The binder covered a largely hydrophobic patch on large ribosomal subunit protein uL23 from Xylella fastidiosa, a surface built from helices and adjoining strands and rimmed with charged side chains. The binder lay against it through its second and third helices. All structures were predicted, and every binding outcome was computed from their interfaces rather than measured.

Target sequence: MNSSCEKIFGVLRSPRVSEKSSRLQEISNVYVFEVSSDATKIDVKNAVERLFDVKVGVVRVLNVKGKSKSFRNRGGSRSGWRKAYVRLIDGQSIDVASSV

Starting binder, the initial baseline: PGPAERLMRRIRREGLREAERLLKQGKEEEAAEAALKALAKMMFVAMFEGDYEGFKRVFAMLLRRFDRLKEEAARQ

Co-folded model of the target and the binder:
């Protein structure tokens, strides 16, 4: 609630890997995340750096139109989600082994 | 639940056990770091296995349980 770690919990929602985003990770060291609707480029950069202990070079954020789930969204389409493209500095990667 | 979600649930349980131990010692920031390490491991699993709905469920459980542990420790 009052720790610096809780800010990170509030920024990153989920990793997002699709067939297209997986190719981005392989080709250009770019990772895709679903983030809080209020997240700024700086928020995302700090969260990823702290969470994965890496250096982030570029962050781009944009809002994506979402699809409604029919039985949960009776009023029609729902709000989308905010996507972040995070490029790591060369020689950096998000790696399970580095987290140990 | 699928294999990826089961693994993330195990990671969550182990991280919360460590966080609880640290909270009982009054080490709130260290406990939050233990929860954060668990989150990072869960996110690696989600990225590798492609199970984002499972990740979202287990992440919500992590946050609720950690908040409960902090409240319990604050009553000490």
């Amino acid at each position: 609630m009052n720790s610096s770690c809780e800010k990170i919990f509030g920024v990153l929602r989920s990793p997002r890997v699709s067939e297209k985003s997986s190719r981005l990770q392989e080709i250009s060291n770019v990772y895709v995340f679903e983030v809080s609707s209020d997240a700024t480029k700086i928020d995302v950069k700090n969260a990823v750096e702290r969470l994965f202990d890496v250096k982030v070079g570029v962050v781009r954020v944009l809002n994506v139109k979402g699809k409604s789930k029919s039985f949960r969204n009776r009023g029609g389409s729902r709000s989308g989600w905010r996507k972040a493209y995070v490029r790591l500095i060369d020689g950096q990667s998000i790696d399970v082994a580095s987290s140990v | 639940p699928g294999p990826a979600e089961r693994l993330m649930r195990r990671i969550r349980r182990e991280g919360l056990r460590e966080a609880e131990r640290l909270l009982k010692q009054g080490k709130e920031e260290e406990a939050a770091e233990a929860a954060l390490k668990a989150l990072a491991k869960m996110m690696f699993v989600a990225m590798f296995e492609g199970d984002y709905e499972g990740f979202k469920r287990v992440f919500a459980m992590l946050l609720r349980r950690f908040d409960r542990l902090k409240e319990e420790a604050a009553r000490q």

The first mutant changed binder Arg17 to Glu, Leu36 to Phe and Met43 to Tyr. Arg17, in helix 1, had no stable target contact. In helix 2, Leu36 had touched target Ile8, Phe9, Arg50 and Leu51, and Met43 target Pro15, Phe33, Leu51 and Phe52. The combination was predicted to weaken binding greatly. No reliable complex emerged, perhaps because the larger rings crowded the central patch.

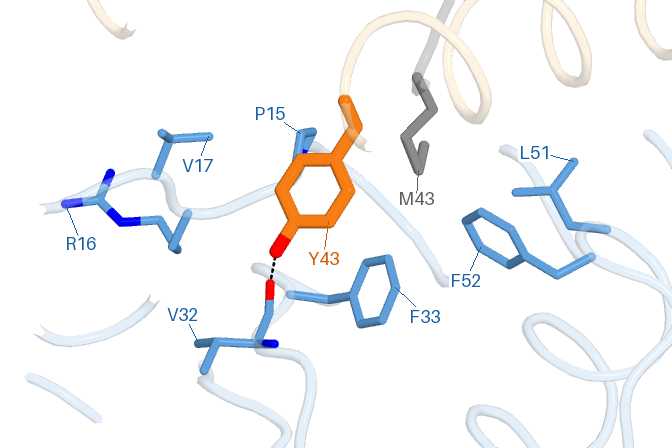
Met43 to Tyr, with the old side chain gray, the new one orange and target residues, including Pro15, Phe33 and Phe52, blue. Only one of the repeated predictions is pictured each time, with dashes for its possible hydrogen bonds; the discussion ignores those that don't recur across predictions.

The next combined Ala32 to Phe, Ala46 to Ile and Phe55 to Tyr. Ala32 had rested on target Cys5, Ala46 on Pro15, and Phe55 on Ser14 and Pro15. The modelled interaction became much weaker. The binder could not be placed with confidence; added bulk was a possible cause, but no single mutation could be blamed.

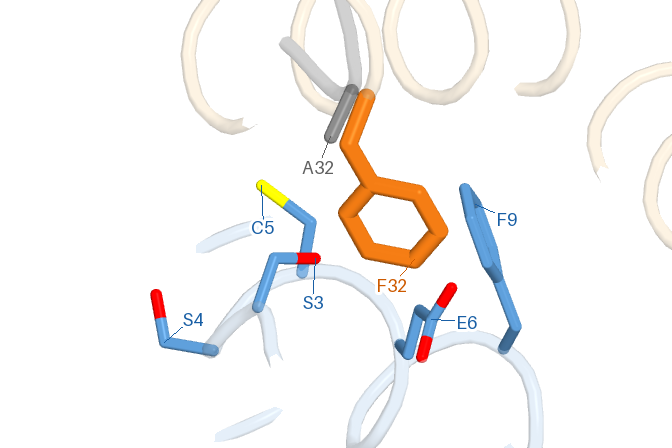
Ala32 to Phe, overlaid on the earlier pose, near target Cys5 and Phe9.

Ala32 to Ser altered the helix 2 contact with target Cys5 alone. Predicted binding was essentially unchanged. Serine, similarly small, still met Cys5, although binder Phe59 lost target Phe9.

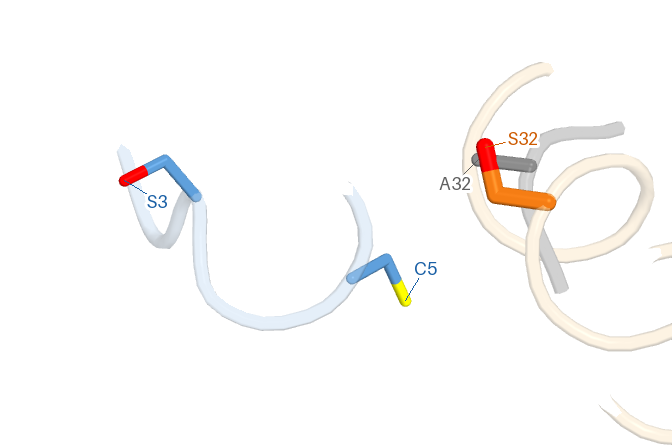
Ala32 to Ser beside target Ser3 and Cys5.

Tyr52 to Ser removed a helix 3 ring that had lain against target Pro15 and Val17. The mutation was predicted to strengthen binding, and this mutant became the baseline. Serine hydrogen-bonded to the backbone of Pro15, suggesting that a short polar side chain suited this strand edge.

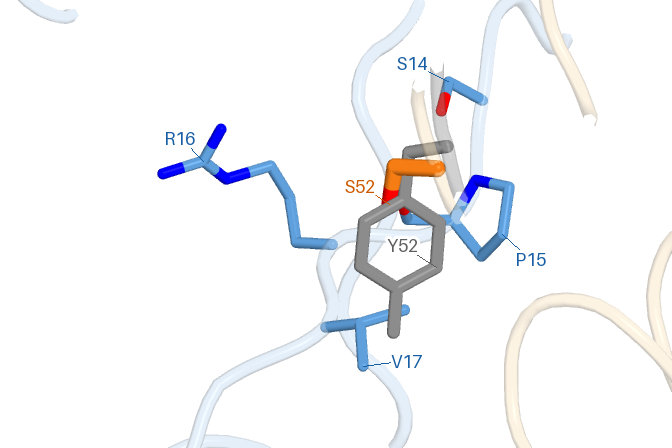
Tyr52 to Ser beside target Pro15 and Val17.

Phe44 to Lys replaced a helix 2 residue touching target Phe52, Ile94, Val96 and Ser99. The modelled interaction got stronger, and the mutation was carried forward. Lysine kept the same partners, while binder Met47 lost target Phe52, so contacts alone did not explain the gain. Possibly its hydrocarbon stem packed while its charged tip stayed in water.

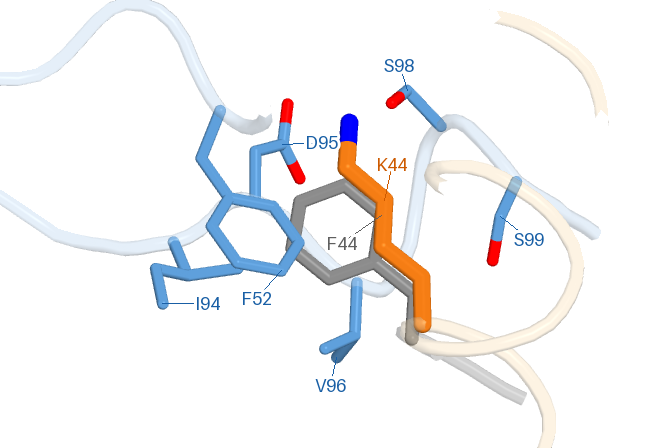
Phe44 to Lys among target Phe52, Ile94, Val96 and Ser99.

Glu71 to Ala changed a helix 3 residue with no lasting target contact. Predicted binding held steady, as did the baseline. Alanine also stayed clear of the target, which probably explained the indifference.

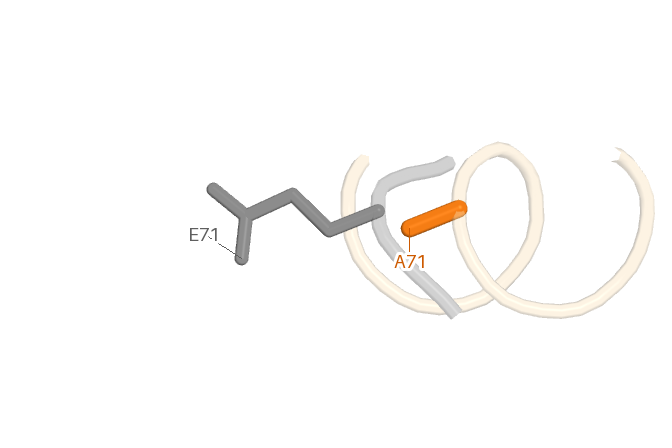
Glu71 to Ala, with no target residue near enough to draw.

Ala32 to Glu, Phe48 to Arg and Leu63 to Lys came together. Ala32 had grazed target Cys5 and Phe9, Phe48 had covered target Val96 and Val100, and Leu63 had met target Phe9. The modelled interaction was about as strong as before, and the set was not kept. Glu32 touched Cys5, Lys63 retained Phe9, and Arg48 lay against Val96 and hydrogen-bonded to its backbone. Binder Phe59 traded target Arg13 for Phe9, so gains and losses may have cancelled.

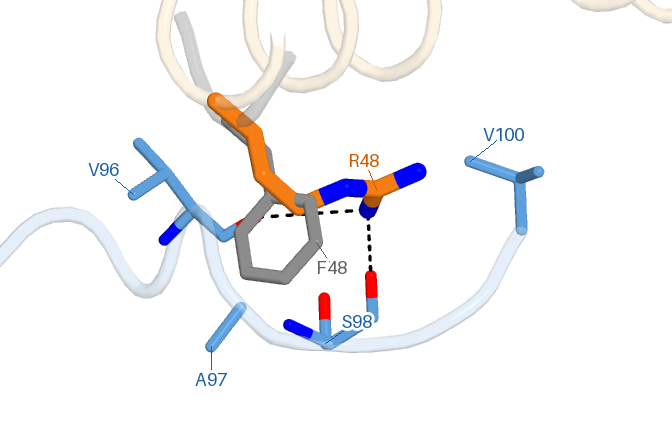
Phe48 to Arg near target Val96 and Val100.

Another mutant carried Lys44 to Glu, Phe48 to Ile and Lys56 to Gly. Lys44 had spanned target Phe52, Ile94, Val96 and Ser99, with Phe48 on Val96 and Val100; Lys56 had touched target Ser14 and formed a salt bridge with Glu34. These mutations were predicted to diminish binding sharply. Glu44 kept only Phe52, Ile48 only Val96, and Gly56 nothing stable. Reduced packing and the missing charge pair probably both mattered.

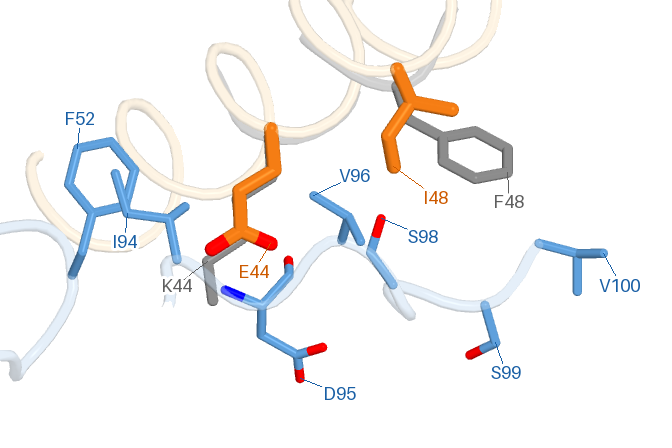
Lys44 to Glu and Phe48 to Ile near target Phe52, Ile94 and Val96.

Phe66 to Leu trimmed a helix 3 side chain resting on target Phe9. It made little difference to predicted binding. Leucine still reached Phe9, suggesting that a ring was unnecessary here.

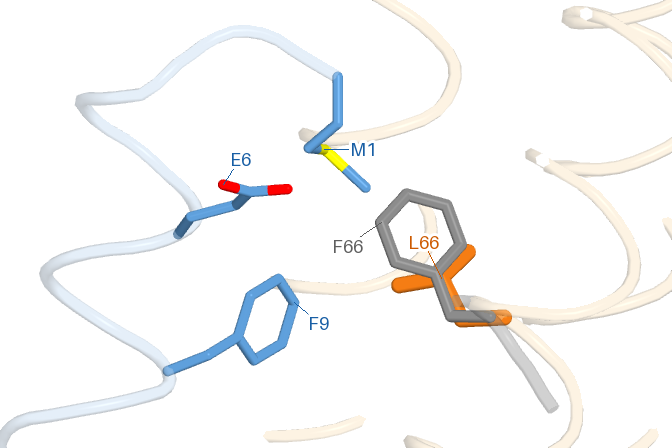
Phe66 to Leu beside target Glu6 and Phe9.

Glu33 to Leu, Ala40 to Gly and Phe59 to Trp altered, respectively, a salt bridge to target Arg50 and contacts with target Leu51 and Arg13. The modelled interaction got far weaker. All three replacements merely brushed the target. Leucine could not pair with arginine, glycine may have loosened helix 2, and tryptophan may have fitted poorly.

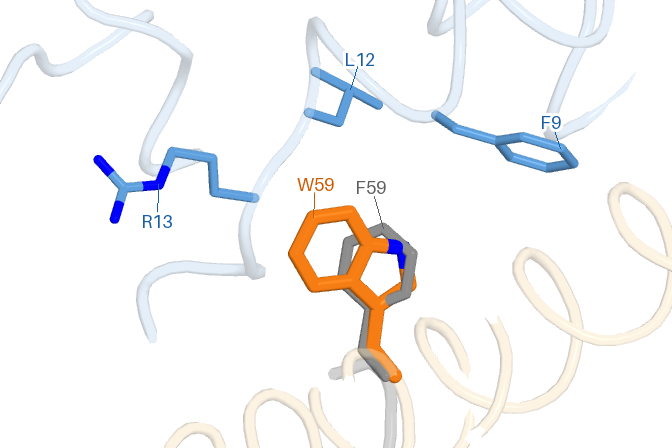
Phe59 to Trp near target Phe9, Leu12 and Arg13.

Leu36 to Trp enlarged the residue seated among target Ile8, Phe9, Arg50 and Leu51. This was predicted to weaken binding. Tryptophan met Cys5, Phe9 and Arg50 but lost Ile8 and Leu51, and the bridge from binder Glu33 to Arg50 disappeared. The ring was probably too large for the site, consistent with the earlier mutant containing Phe36.

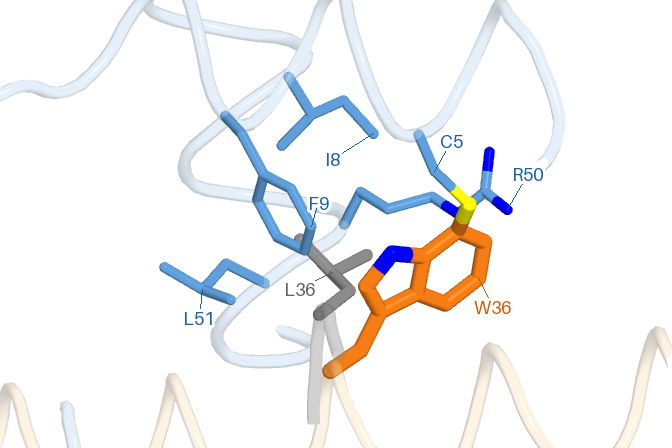
Leu36 to Trp among target Ile8, Phe9, Arg50 and Leu51.

Val45 to His changed a helix 2 residue that had skimmed target Ser99. Predicted binding stayed level. Histidine hydrogen-bonded to Ser99, but binder Lys44 lost that partner, perhaps offsetting the benefit.

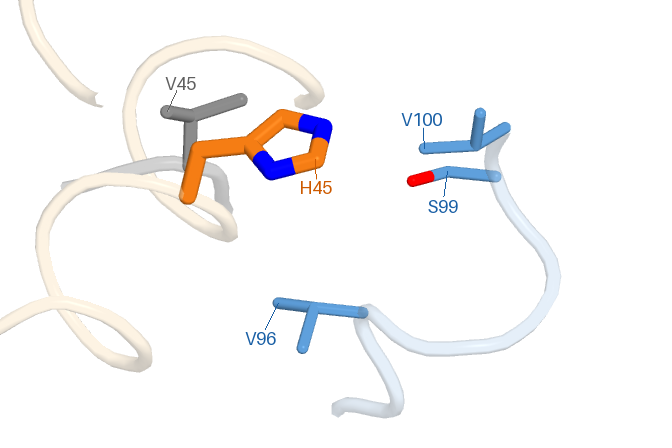
Val45 to His near target Val96 and Ser99.

Ala32 to Tyr put a ring where alanine had lightly touched target Cys5 and Phe9. The modelled interaction scarcely changed in strength. Tyrosine spread over target Ser3, Cys5, Glu6 and Phe9 and hydrogen-bonded to Glu6, while binder Phe66 lost Phe9 and Lys70 lost its bridge to Glu6. New contacts apparently just replaced old ones.

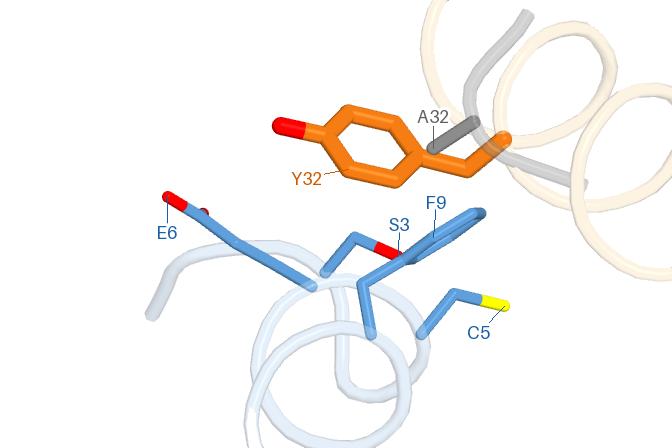
Ala32 to Tyr beside target Ser3, Cys5, Glu6 and Phe9.

Glu29 to Pro, early in helix 2, replaced a residue with glancing contacts to target Ser4 and Cys5. The effect on predicted binding was negligible. Proline only grazed target Asn2, and was probably tolerated because it disrupts a helix least near its beginning.

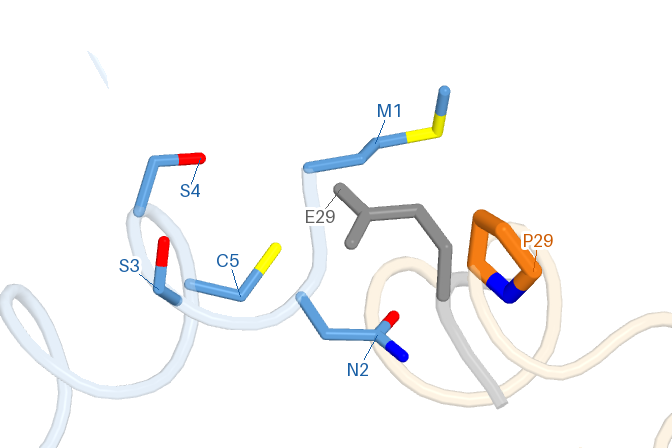
Glu29 to Pro near target Asn2, Ser4 and Cys5.

Leu63 to Glu placed a charge where helix 3 had touched target Phe9. Modelled binding remained comparable. Glutamate formed a salt bridge with target Arg13, but binder Ser52 lost its hydrogen bond to target Pro15, possibly an even exchange.

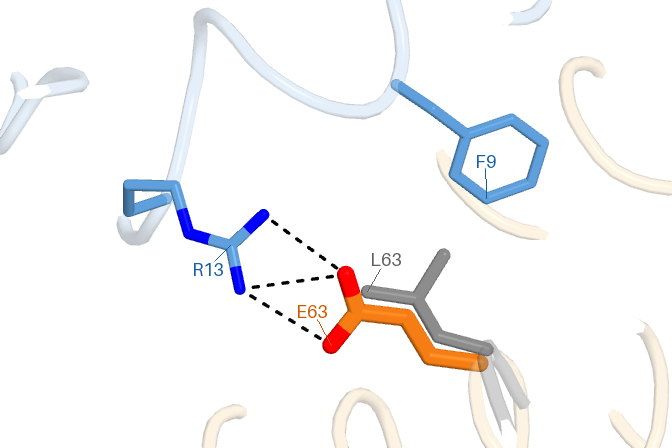
Leu63 to Glu beside target Phe9 and Arg13.

Ala32 to Val, Glu33 to Phe and Ala40 to Phe all lay in helix 2. Ala32 had bordered target Cys5 and Phe9, Glu33 had paired with target Arg50, and Ala40 had sat against target Leu51. Together they were predicted to diminish binding severely. No dependable binding mode was found. A ring at position 40 may have propped the surfaces apart, compounding the loss of the charge pair.

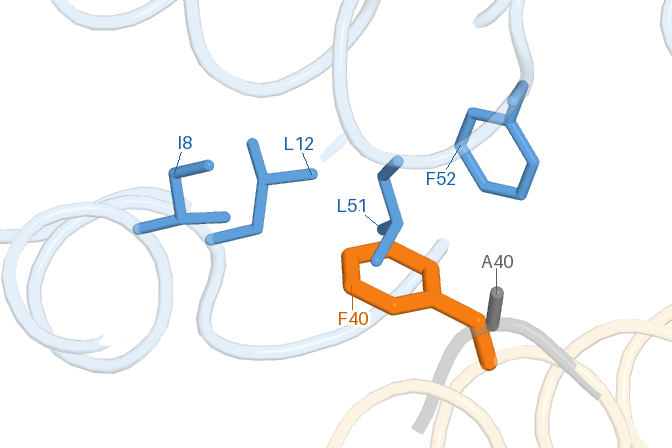
Ala40 to Phe, overlaid on the earlier pose, near target Leu51 and Phe52.

The baseline, still carrying only Ser52 and Lys44 as changes, next received Ala32 to Glu, Phe48 to Arg and Asp67 to Arg. Ala32 had brushed target Cys5 and Phe9, Phe48 had covered target Val96 and Val100, and Asp67 had no steady partner. The set was predicted to boost binding and was kept. Glu32 met Cys5, Arg48 hydrogen-bonded to target Ser99 and the Val96 backbone, and Arg67 formed a salt bridge with target Glu6. The earlier mutant with Glu32 and Arg48 suggested a role for Arg67, but it also differed at position 63, leaving the credit uncertain.

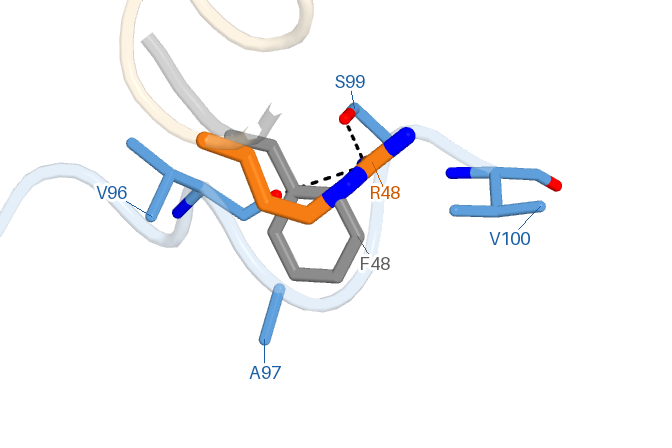
Phe48 to Arg near target Val96, Ala97 and Ser99.

Glu28 to Thr changed a helix 2 residue just within reach of target Met1. The modelled interaction was neither clearly stronger nor weaker, and the mutation was dropped. Threonine made no persistent contact, suggesting that this peripheral position contributed little.

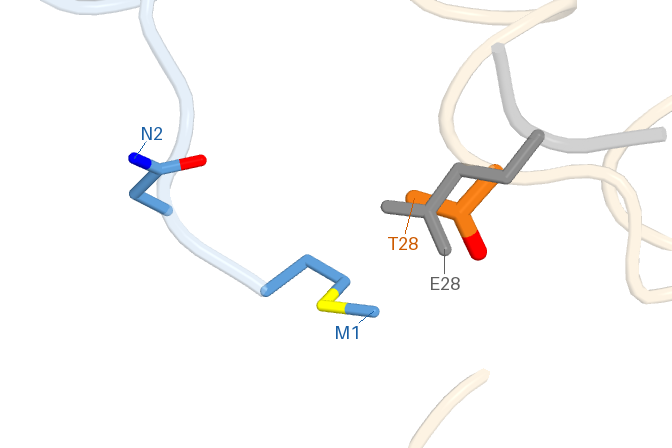
Glu28 to Thr near target Met1 and Asn2.

Met47 to Ile, Gly50 to Phe and Leu63 to Lys were then combined. Met47 had touched target Pro15, Phe33 and Val96; Gly50, in the loop between helices 2 and 3, had grazed target Val17; and Leu63 had met target Phe9. The modelled interaction grew stronger, making this the baseline. Ile47 retained Pro15 and Val96, Lys63 retained Phe9, and Phe50 extended across target Val17, Ser18 and Glu19, although binder Arg67 lost its salt bridge. The added loop contact was a plausible cause, but was never tested alone.

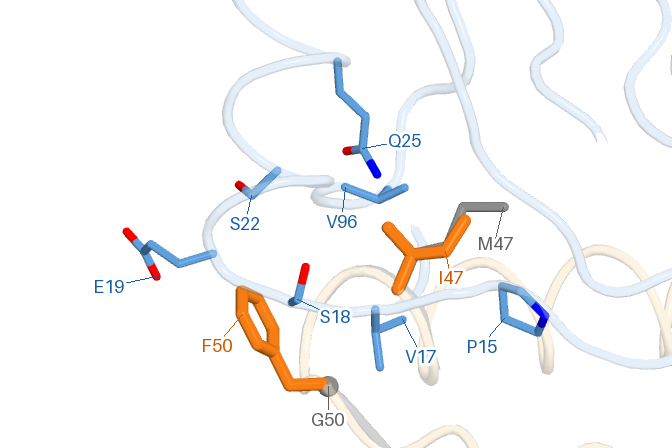
Met47 to Ile and Gly50 to Phe near target Pro15, Val17, Ser18, Glu19 and Val96.

This mutant was the best overall, with a confidently modelled interface and far stronger predicted binding than the start. It carried Glu32, Lys44, Ile47, Arg48, Phe50, Ser52, Lys63 and Arg67.

Final binder: PGPAERLMRRIRREGLREAERLLKQGKEEEAEEAALKALAKMMKVAIREFDSEGFKRVFAMLKRRFRRLKEEAARQ

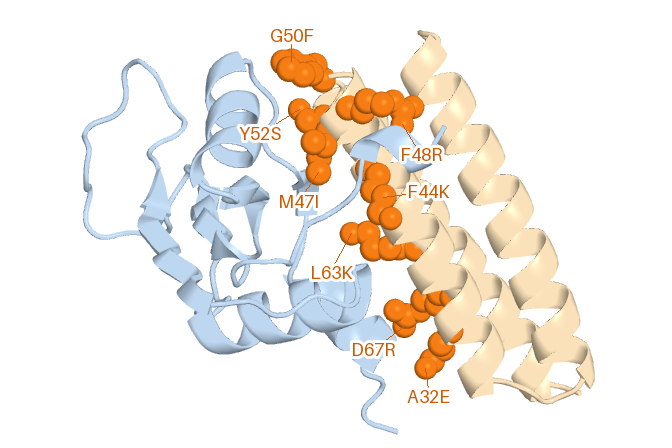
The final complex, with the target pale blue, the binder pale orange and side chains differing from the start as orange spheres.

Against this target, the predictions favored a closely fitted hydrophobic center: binder Leu36, Leu39, a small Ala40 and Met43 over the patch around target Phe9, Leu51 and Phe52, with binder Ala46, Ile47 and Phe55 around target Pro15. At the margins they favored serine over tyrosine at binder position 52 and lysine over phenylalanine at 44, and, within combinations, arginine at 48 and 67 and phenylalanine at 50. The best model paired binder Glu33, Lys56 and Lys70 with target Arg50, Glu34 and Glu6, respectively, while binder positions 32, 63 and 66 tolerated substitution. The predictions argued against tryptophan at 36, and against combinations that put rings at 36, 40 or 43, enlarged 32, 46 and 55 together, reversed the charge at 44, or removed the salt bridges at 33 or 56.